A glutamate on a helix of the target, an HTH marR-type domain-containing protein, faces a serine, a histidine and a tryptophan of an antibody Fv. The variants below change that Fv, each judged against the best design so far, called the reference. The structures and binding effects, however plausible, are computed predictions rather than measurements.

Target: MVANKADQALVDRWRDILALHARTQCELDRALHRHGLCASDFEVLDVLSGDSCAYRVQEISERVHLSQSALSRLIARLEKDALVERAMCPEDRRGVRVALTEKGRALHGEVLPVQRAVLTRMLEGELSPR

Starting design: VH: QVQLQESGPGLVKPSETLSLTCTVSGFSISKYSIHWVRQAPGKGLEWLGVIWSDRGTKYNTPFTSRLTISVDTSKNQFSLKLSSVTAADTAVYYCARLDSIYEPHWGQGTLVTVSS VL: EIVLTQSPDFQSVTPKEKVTITCRASQSVNKNLHWYQQKPDQSPKLLIKHASTLVSGIPSRFSGSGSGTDFTLTINSLEAEDAATYYCQQYGSVPYTFGQGTKLEIK

Predicted complex (target, then binder):
Amino acid sequence: MVANKADQALVDRWRDILALHARTQCELDRALHRHGLCASDFEVLDVLSGDSCAYRVQEISERVHLSQSALSRLIARLEKDALVERAMCPEDRRGVRVALTEKGRALHGEVLPVQRAVLTRMLEGELSPR
Amino acid sequence: QVQLQESGPGLVKPSETLSLTCTVSGFSISKYSIHWVRQAPGKGLEWLGVIWSDRGTKYNTPFTSRLTISVDTSKNQFSLKLSSVTAADTAVYYCARLDSIYEPHWGQGTLVTVSS
Amino acid sequence: EIVLTQSPDFQSVTPKEKVTITCRASQSVNKNLHWYQQKPDQSPKLLIKHASTLVSGIPSRFSGSGSGTDFTLTINSLEAEDAATYYCQQYGSVPYTFGQGTKLEIK
């Protein structure tokens, strides 16, 4: 028995979302490559650019949708490149957190318009139903 | 205690190179970025550039061809060189730690006058 | 580059009055903004970090607020020693930039 029309439409919509995500990630990686970043690297920098002085690894993980092991390796790479560091905020002394360095904040500011331009190009009108 | 101290000649002739040092103490030189900022007499503050903790540099656009910031870790010293100076470069020059995570610390400043 | 515009440029103030200085950024800097006090022949002295955090050792009459593009430094009950020039500084993007300054004098 073939799936009914409602099931096939749901699966087709799901696969369209996956394709859009894959194309968008590919374009992000391409655009960010000359800055030494992939799409996931920028997502972590973007979270760390928020209003908090620093973030616990768990807080970052909840926002960027990476496994804890993948996130830990990514943070280690960013730390090696002097883009992030372990920090204690003067306002919050409850332990070691992850923060942007000044270099990391500068790179995030440089790359942000590039990343947003890719998102605008790839996502504008693409998720509208037809 | 964090300290930064600028030093160098107070007078530089036009077209020559202004050369300053910043001697630091009270923090690990390998962990922090050092910025240079200047202030012309009676004017506001102008950011010149930075040397990052990993020793990369970034310069403000008007200065990219004339400015060099460097470090000598064995002496705990940062250096600024500004080539081809004019009277417009007369200012008090500061080195500073302008961290986003830690509190900023400024040196005392040193006046450099560019005059014939 | 991000332009910071302070208001007012100059204000003559009676002691014990409340003073408000504003800083407007040409594009968002989130909370990446410091406030400094500078007296003649001195280096800038940090008052408020990260838009709203009072620096240890600074009197509680100083406070900061804002995020994004609009920021305020407030001095509740001005004292004679507060006569100085005040600057905002953003560190959200290089080049770092400063406001043009606000000079406060005591009447």

HC and LC mark the binder's heavy and light chains, and unlabelled residues belong to the target. Numbering is sequential along each chain and follows no antibody scheme.

At the start, HC S33, HC H35 and the backbone of HC D99 hydrogen-bond to the glutamate, E102. HC W52 lies against E102, K103 and A106, while HC D54 forms a salt bridge with K103 and HC K58 with E110. The light chain reaches S49, D51, E91, R105 and A106.

## Variant 1

Does LC Y96->A damage binding to the target?

Prediction: It does; binding suffers badly. In the reference, this CDR-L3 tyrosine only grazes E102, yet with alanine the complex cannot be modelled reliably. So slight a contact does not explain the loss, though the ring may support the surrounding loops. The starting design remains the reference.

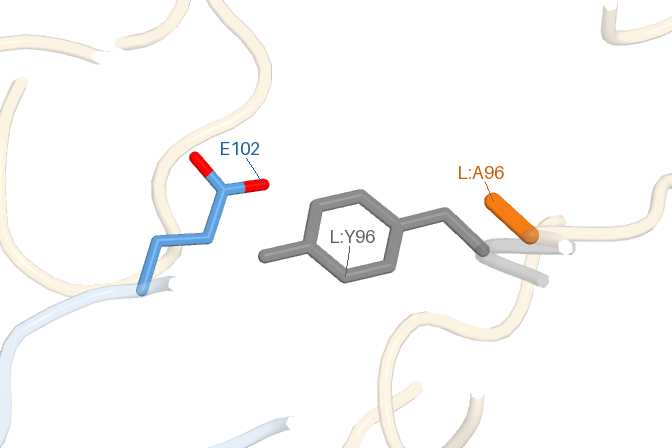
LC Y96->A is shown beside target E102, with the old side chain gray, the new one orange and the target blue. Here and below, any dashes link polar atoms that lie close in one sampled model; only those that persist from model to model count as bonds in the text.

## Variant 2

Does LC K49->D disrupt the binder's association with the target?

Prediction: Yes, association is weakened. This framework lysine only brushes P90, and the aspartate variant has no dependable placement. Reversing the charge near acidic E91 could be unfavorable, but the contacts do not establish a cause. The lysine stays.

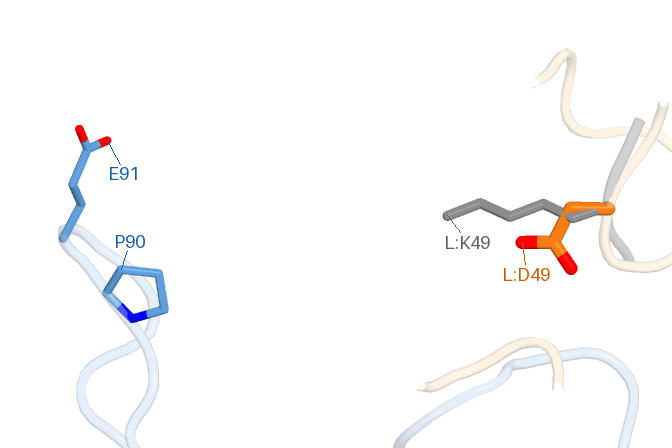
LC K49->D is shown with target P90 and E91.

## Variant 3

Judge HC S100->D together with LC T53->Q: does binding drop?

Prediction: No, it holds about steady. In CDR-H3, aspartate turns the serine's faint contact with R105 into a salt bridge. In CDR-L2, glutamine gives up the threonine's hydrogen bond and packing with E91, and light-chain contacts with S49, D51 and R105 are also lost. Gains and losses may cancel, and neither substitution is kept.

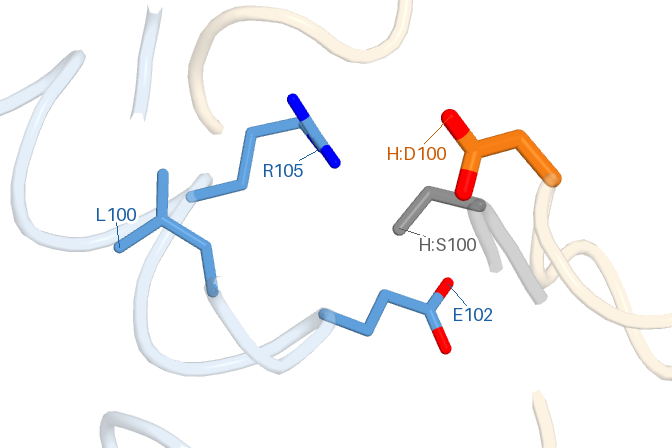
HC S100->D is shown with target L100, E102 and R105.

## Variant 4

Do LC T53->K and LC V94->S together strengthen binding?

Prediction: Yes, they strengthen it. Where valine rested against A106, LC S94 in CDR-L3 makes a backbone-to-backbone hydrogen bond with that residue and also bonds to E110. LC K53 retains only a glancing contact with E91.

The binder shifts, so that LC Q27 and LC S93 bond to the backbone of G109 and LC Q27 meets P113. Contacts with D51 go, as does the HC D99 backbone bond to E102. A small polar residue may let CDR-L3 settle along the helix, although neither substitution is tested alone. Both enter the new reference.

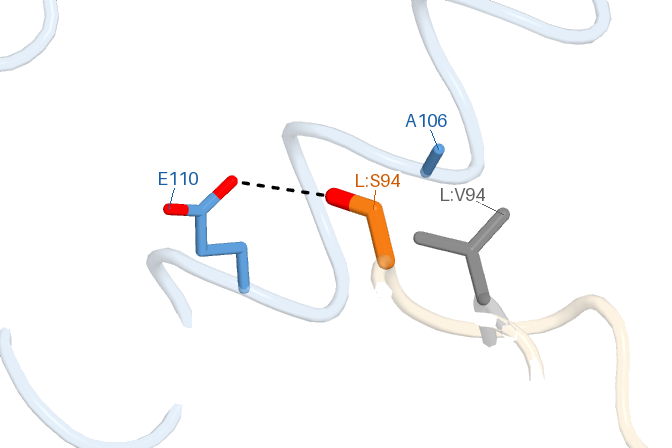
LC V94->S is shown with target A106 and E110.

## Variant 5

Would ordering LC N30->E with LC S93->V give a better binder than the reference?

Prediction: No, a much worse one. Glutamate in CDR-L1 loses the asparagine's hydrogen bond to the S49 backbone, and valine loses the serine's bonds to the backbone of G109 and E110. The binder moves, breaking the LC Q27 contacts and the LC S94 backbone bond to A106. Gains elsewhere, including a salt bridge from LC K31 to D51, apparently cannot compensate. The pair is dropped, with each one's share unknown.

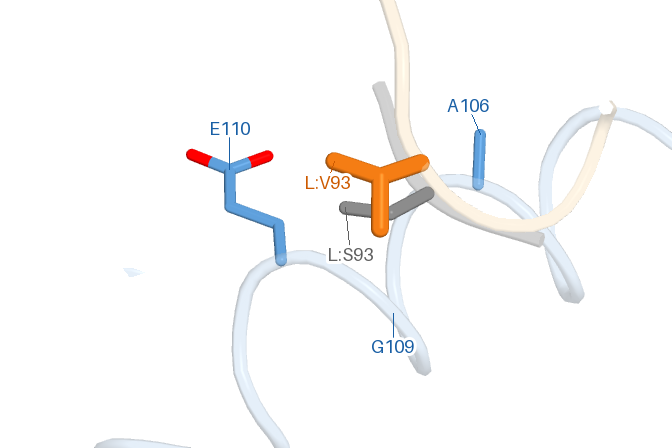
LC S93->V is shown with target A106, G109 and E110.

## Variant 6

Is binding damaged by HC G56->D?

Prediction: It isn't; binding improves. The CDR-H2 glycine has no lasting contact with the target, whereas aspartate lies against K103 and forms a salt bridge with it. HC D54 already pairs with this lysine, so the gain probably comes from flanking a positive charge with acidic side chains. This variant becomes the reference.

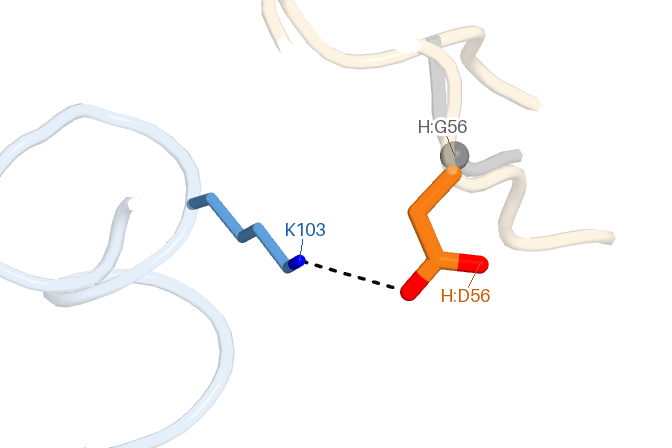
HC G56->D is shown with target K103.

## Variant 7

Does LC Y91->D disrupt association with the target?

Prediction: Yes, association is weaker. The CDR-L3 tyrosine only skims R105 in the reference, and aspartate gains a salt bridge and a backbone hydrogen bond there. However, LC N30 loses its bond to S49. That loss, removal of the ring or the cost of partly burying a charge may outweigh the new pairing. The tyrosine is retained.

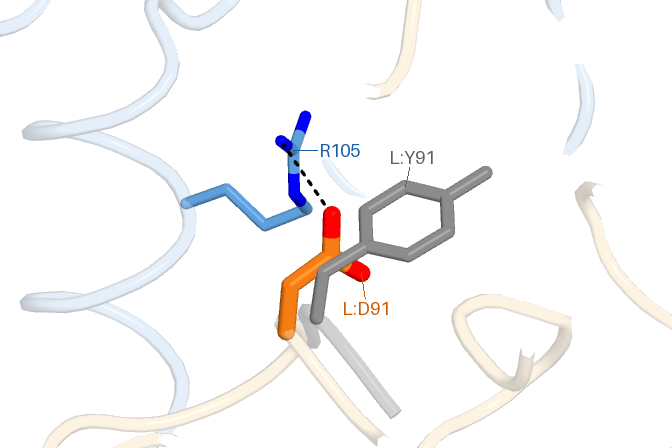
LC Y91->D is shown with target R105.

## Variant 8

Consider HC S33->T with HC D54->E: does binding drop?

Prediction: Yes, it drops steeply. In the reference, HC S33 in CDR-H1 bonds to E102, and HC D54 sits against A82 while pairing with K103. The variant yields no trustworthy bound structure. Both substitutions preserve the chemistry but add bulk, which suggests a tight fit at one or both positions. Neither is carried forward.

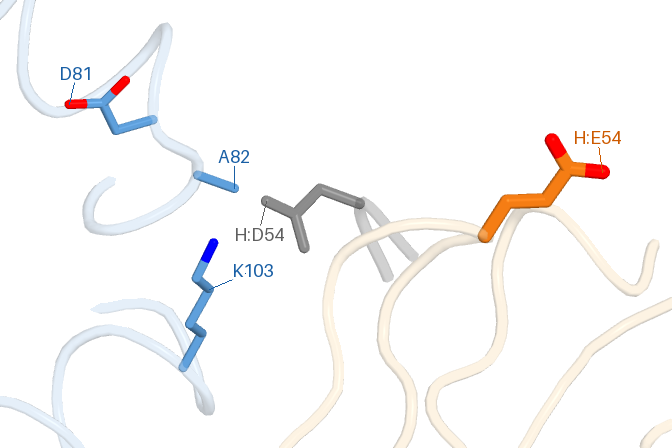
HC D54->E is shown with target D81, A82 and K103, the variant overlaid on the reference's pose.

## Variant 9

Does combining LC G92->L and LC S94->R strengthen binding?

Prediction: No, binding gets far weaker. In the reference, LC G92 lightly touches R105, A106 and G109, and LC S94 bonds to A106 and E110. The variant docks differently, with arginine forming a salt bridge to E124 and leucine just reaching E124 and G125. The larger side chains probably cannot both fit against the original helix. The reference stands.

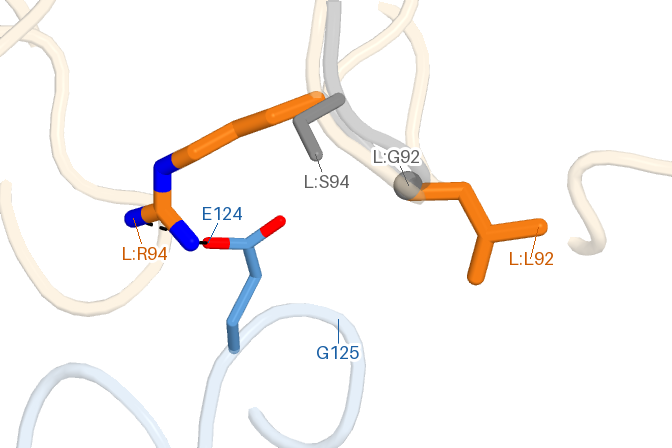
LC S94->R and LC G92->L are shown with target E124 and G125, the old binder overlaid on the new pose.

## Variant 10

Would choosing HC D54->K give a better binder?

Prediction: No, a worse one. Lysine still rests on A82 but loses the aspartate's packing and salt bridge with K103. HC D99 gains a salt bridge to R105, apparently too little to make up for placing a positive charge near the target's lysine. Aspartate stays.

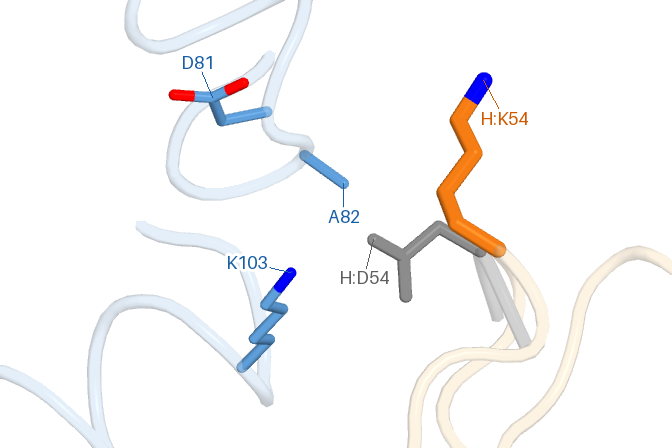
HC D54->K is shown with target D81, A82 and K103.

## Variant 11

Does LC S93->G harm binding to the target?

Prediction: It doesn't; binding improves. Serine presses against G109 and bonds to the backbone of G109 and E110, whereas glycine makes only light contact with these residues, R105 and A106. Elsewhere, HC D99 gains a salt bridge to R105. The local contacts alone do not explain the gain, but glycine's size and flexibility may ease the loop's fit against the helix. This variant is the new reference.

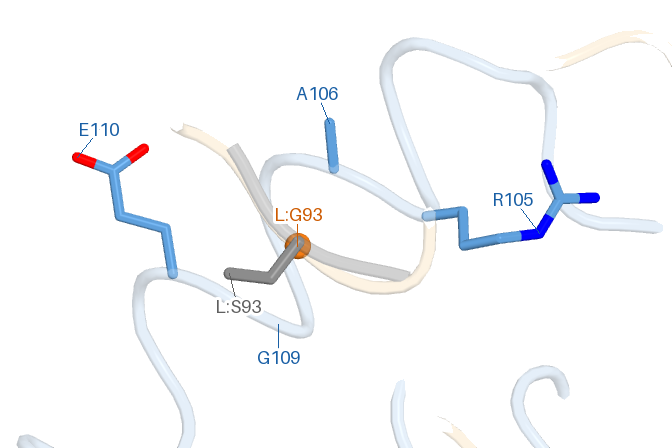
LC S93->G is shown with target R105, A106, G109 and E110.

## Variant 12

Do HC D54->S and LC G93->E together disrupt association?

Prediction: Yes, severely. No convincing bound arrangement emerges. Serine removes a charge that pairs with K103, while glutamate puts a long acidic side chain where glycine lies close to G109 and E110. Either could be responsible, and this variant cannot separate them. Both are discarded.

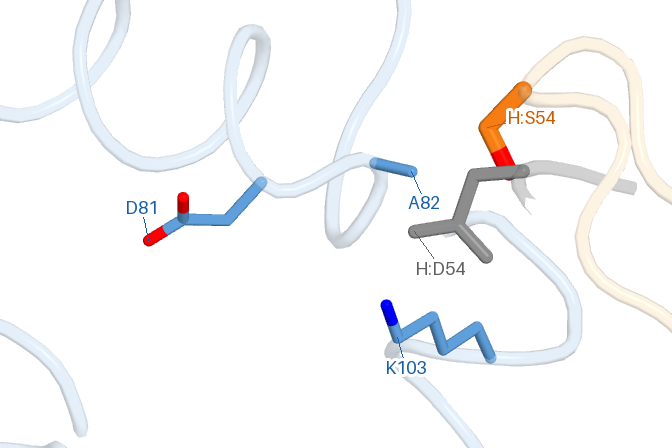
HC D54->S is shown with target D81, A82 and K103.

## Variant 13

Judge LC N30->Q with LC N32->G: does binding fall?

Prediction: Yes, it falls sharply. Glutamine still hydrogen-bonds to S49, but glycine loses the asparagine's packing against R105. As the binder shifts, it loses the HC D99 salt bridge, the HC D56 packing and the LC Q27 bond to G109, despite new contacts with E102, D51 and R105. One or both CDR-L1 asparagines may help position the whole Fv, and both are retained.

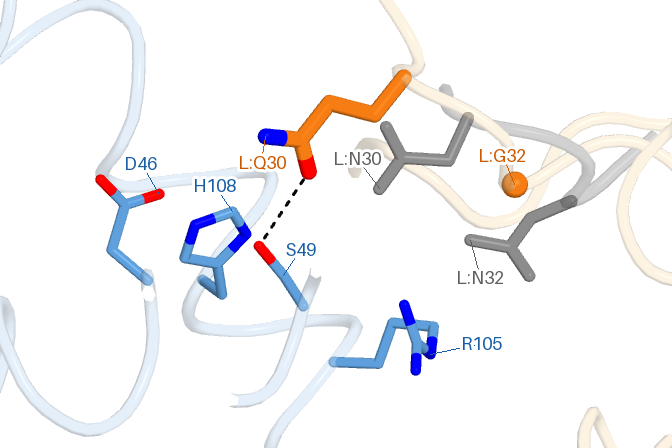
LC N30->Q and LC N32->G are shown with target D46, S49, R105 and H108.

## Variant 14

Does LC G93->E on its own strengthen binding?

Prediction: No, binding gets much weaker. Glutamate makes fuller contact with G109 than glycine does, and LC Y91 settles against R105. However, HC S33 loses its bond to E102, HC D99 its bridge to R105 and LC Q27 its bond to G109. Bulk, or negative charge near E110, seems to disturb the wider interface. This substitution is rejected, and it could account for variant 12 without help from HC D54->S.

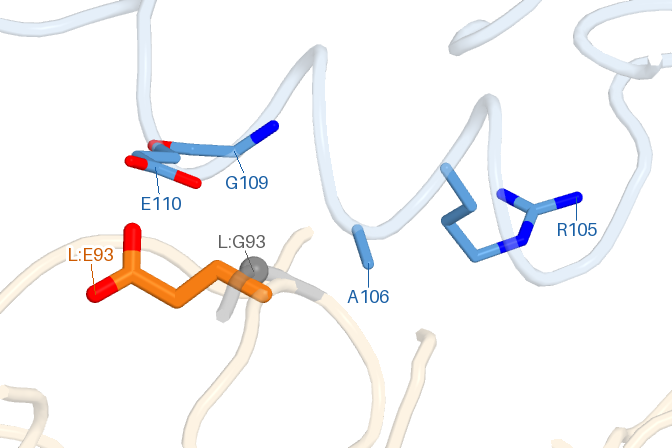
LC G93->E is shown with target R105, A106, G109 and E110.

## Variant 15

Would ordering HC S33->K improve on the reference?

Prediction: No, it gives a far worse binder. Lysine might seem a natural partner for E102, but replacing the serine that bonds to it leaves no reliable model of the complex. The position probably has room only for a short side chain, a reading also compatible with the threonine in variant 8. Serine stays.

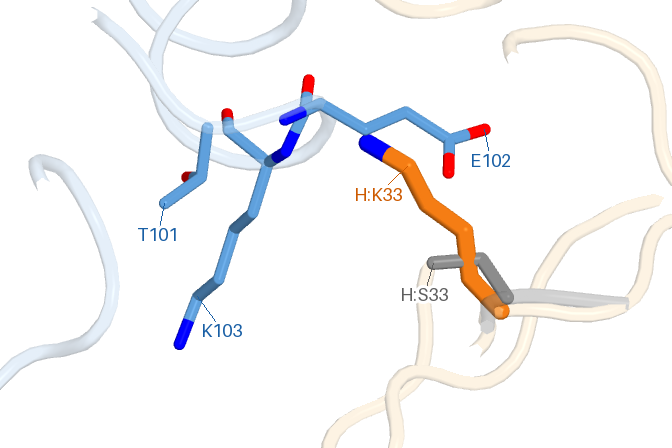
HC S33->K is shown with target T101, E102 and K103, the variant overlaid on the reference's pose.

## Variant 16

Does HC W52->N damage binding?

Prediction: It does; binding suffers greatly. The CDR-H2 tryptophan spreads across E102, K103 and A106, and with asparagine the binder's position becomes uncertain. A small amide probably cannot replace the broad ring that covers the alanine and the carbon stems of the charged residues. Tryptophan is kept.

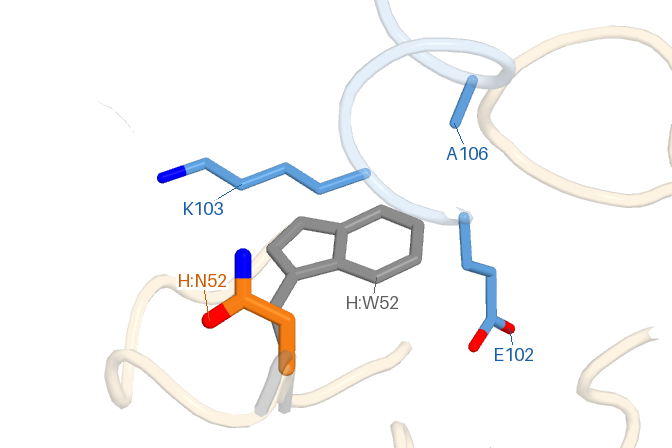
HC W52->N is shown with target E102, K103 and A106, the variant overlaid on the reference's pose.

## Variant 17

Does pairing LC G93->F with LC S94->K disrupt association?

Prediction: Yes, it is strongly disrupted. In the reference, glycine skims the helix while serine sits against A106 and bonds to both A106 and E110. The variant cannot be placed with confidence. Crowding is a likely cause, in line with the other enlargements at these positions, though neither substitution is isolated. The reference is unchanged.

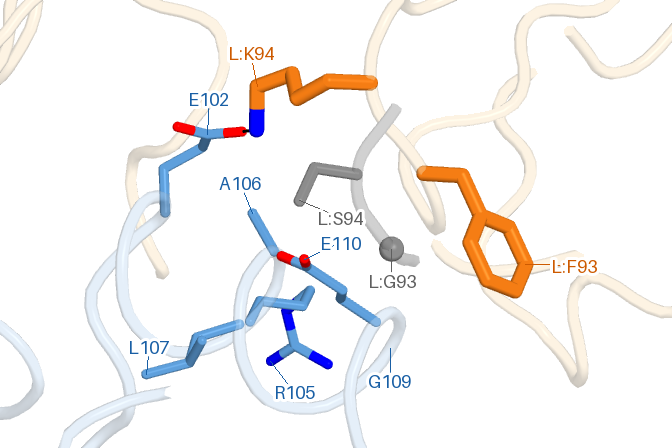
LC S94->K and LC G93->F are shown with target E102, R105, A106, L107, G109 and E110.

## The resulting design

The best design is variant 11, which carries HC G56->D, LC T53->K, LC S93->G and LC V94->S. It is predicted to bind far better than the start, and its interface is modelled with confidence.

Final design: VH: QVQLQESGPGLVKPSETLSLTCTVSGFSISKYSIHWVRQAPGKGLEWLGVIWSDRDTKYNTPFTSRLTISVDTSKNQFSLKLSSVTAADTAVYYCARLDSIYEPHWGQGTLVTVSS VL: EIVLTQSPDFQSVTPKEKVTITCRASQSVNKNLHWYQQKPDQSPKLLIKHASKLVSGIPSRFSGSGSGTDFTLTINSLEAEDAATYYCQQYGGSPYTFGQGTKLEIK

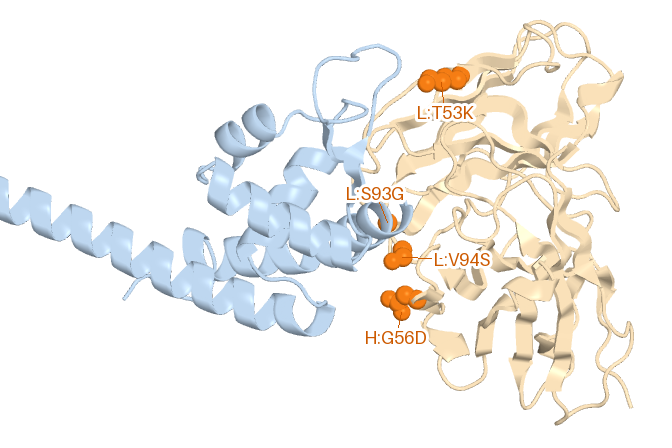
The whole final complex is shown with the target pale blue, the binder pale orange and the side chains that differ from the start as orange spheres.

## What this target wants from a binder

The predictions favor a binder that follows the helical surface from E102 to P113. On the heavy chain, that means hydrogen bonds to E102 from small HC S33 and from HC H35, a broad aromatic ring at HC 52, and aspartates at HC 54 and HC 56 for K103. HC D99 and HC K58 add opposite charges for R105 and E110, although they, like HC H35, are never varied.

On the light chain, the predictions favor a compact CDR-L3, with glycines at LC 92 and LC 93 and a serine at LC 94 bonding to A106 and E110. The amide side chains of CDR-L1 complete the interface: LC Q27 at G109, L112 and P113, LC N30 at S49, and LC N32 at R105. LC K49, LC Y91 and LC Y96 are worth keeping despite their slight direct contacts.

The predictions argue against added bulk at HC 33 or LC 92 to 94, a positive charge at HC 54, and any new salt bridge that comes at the expense of the close fit along the helix.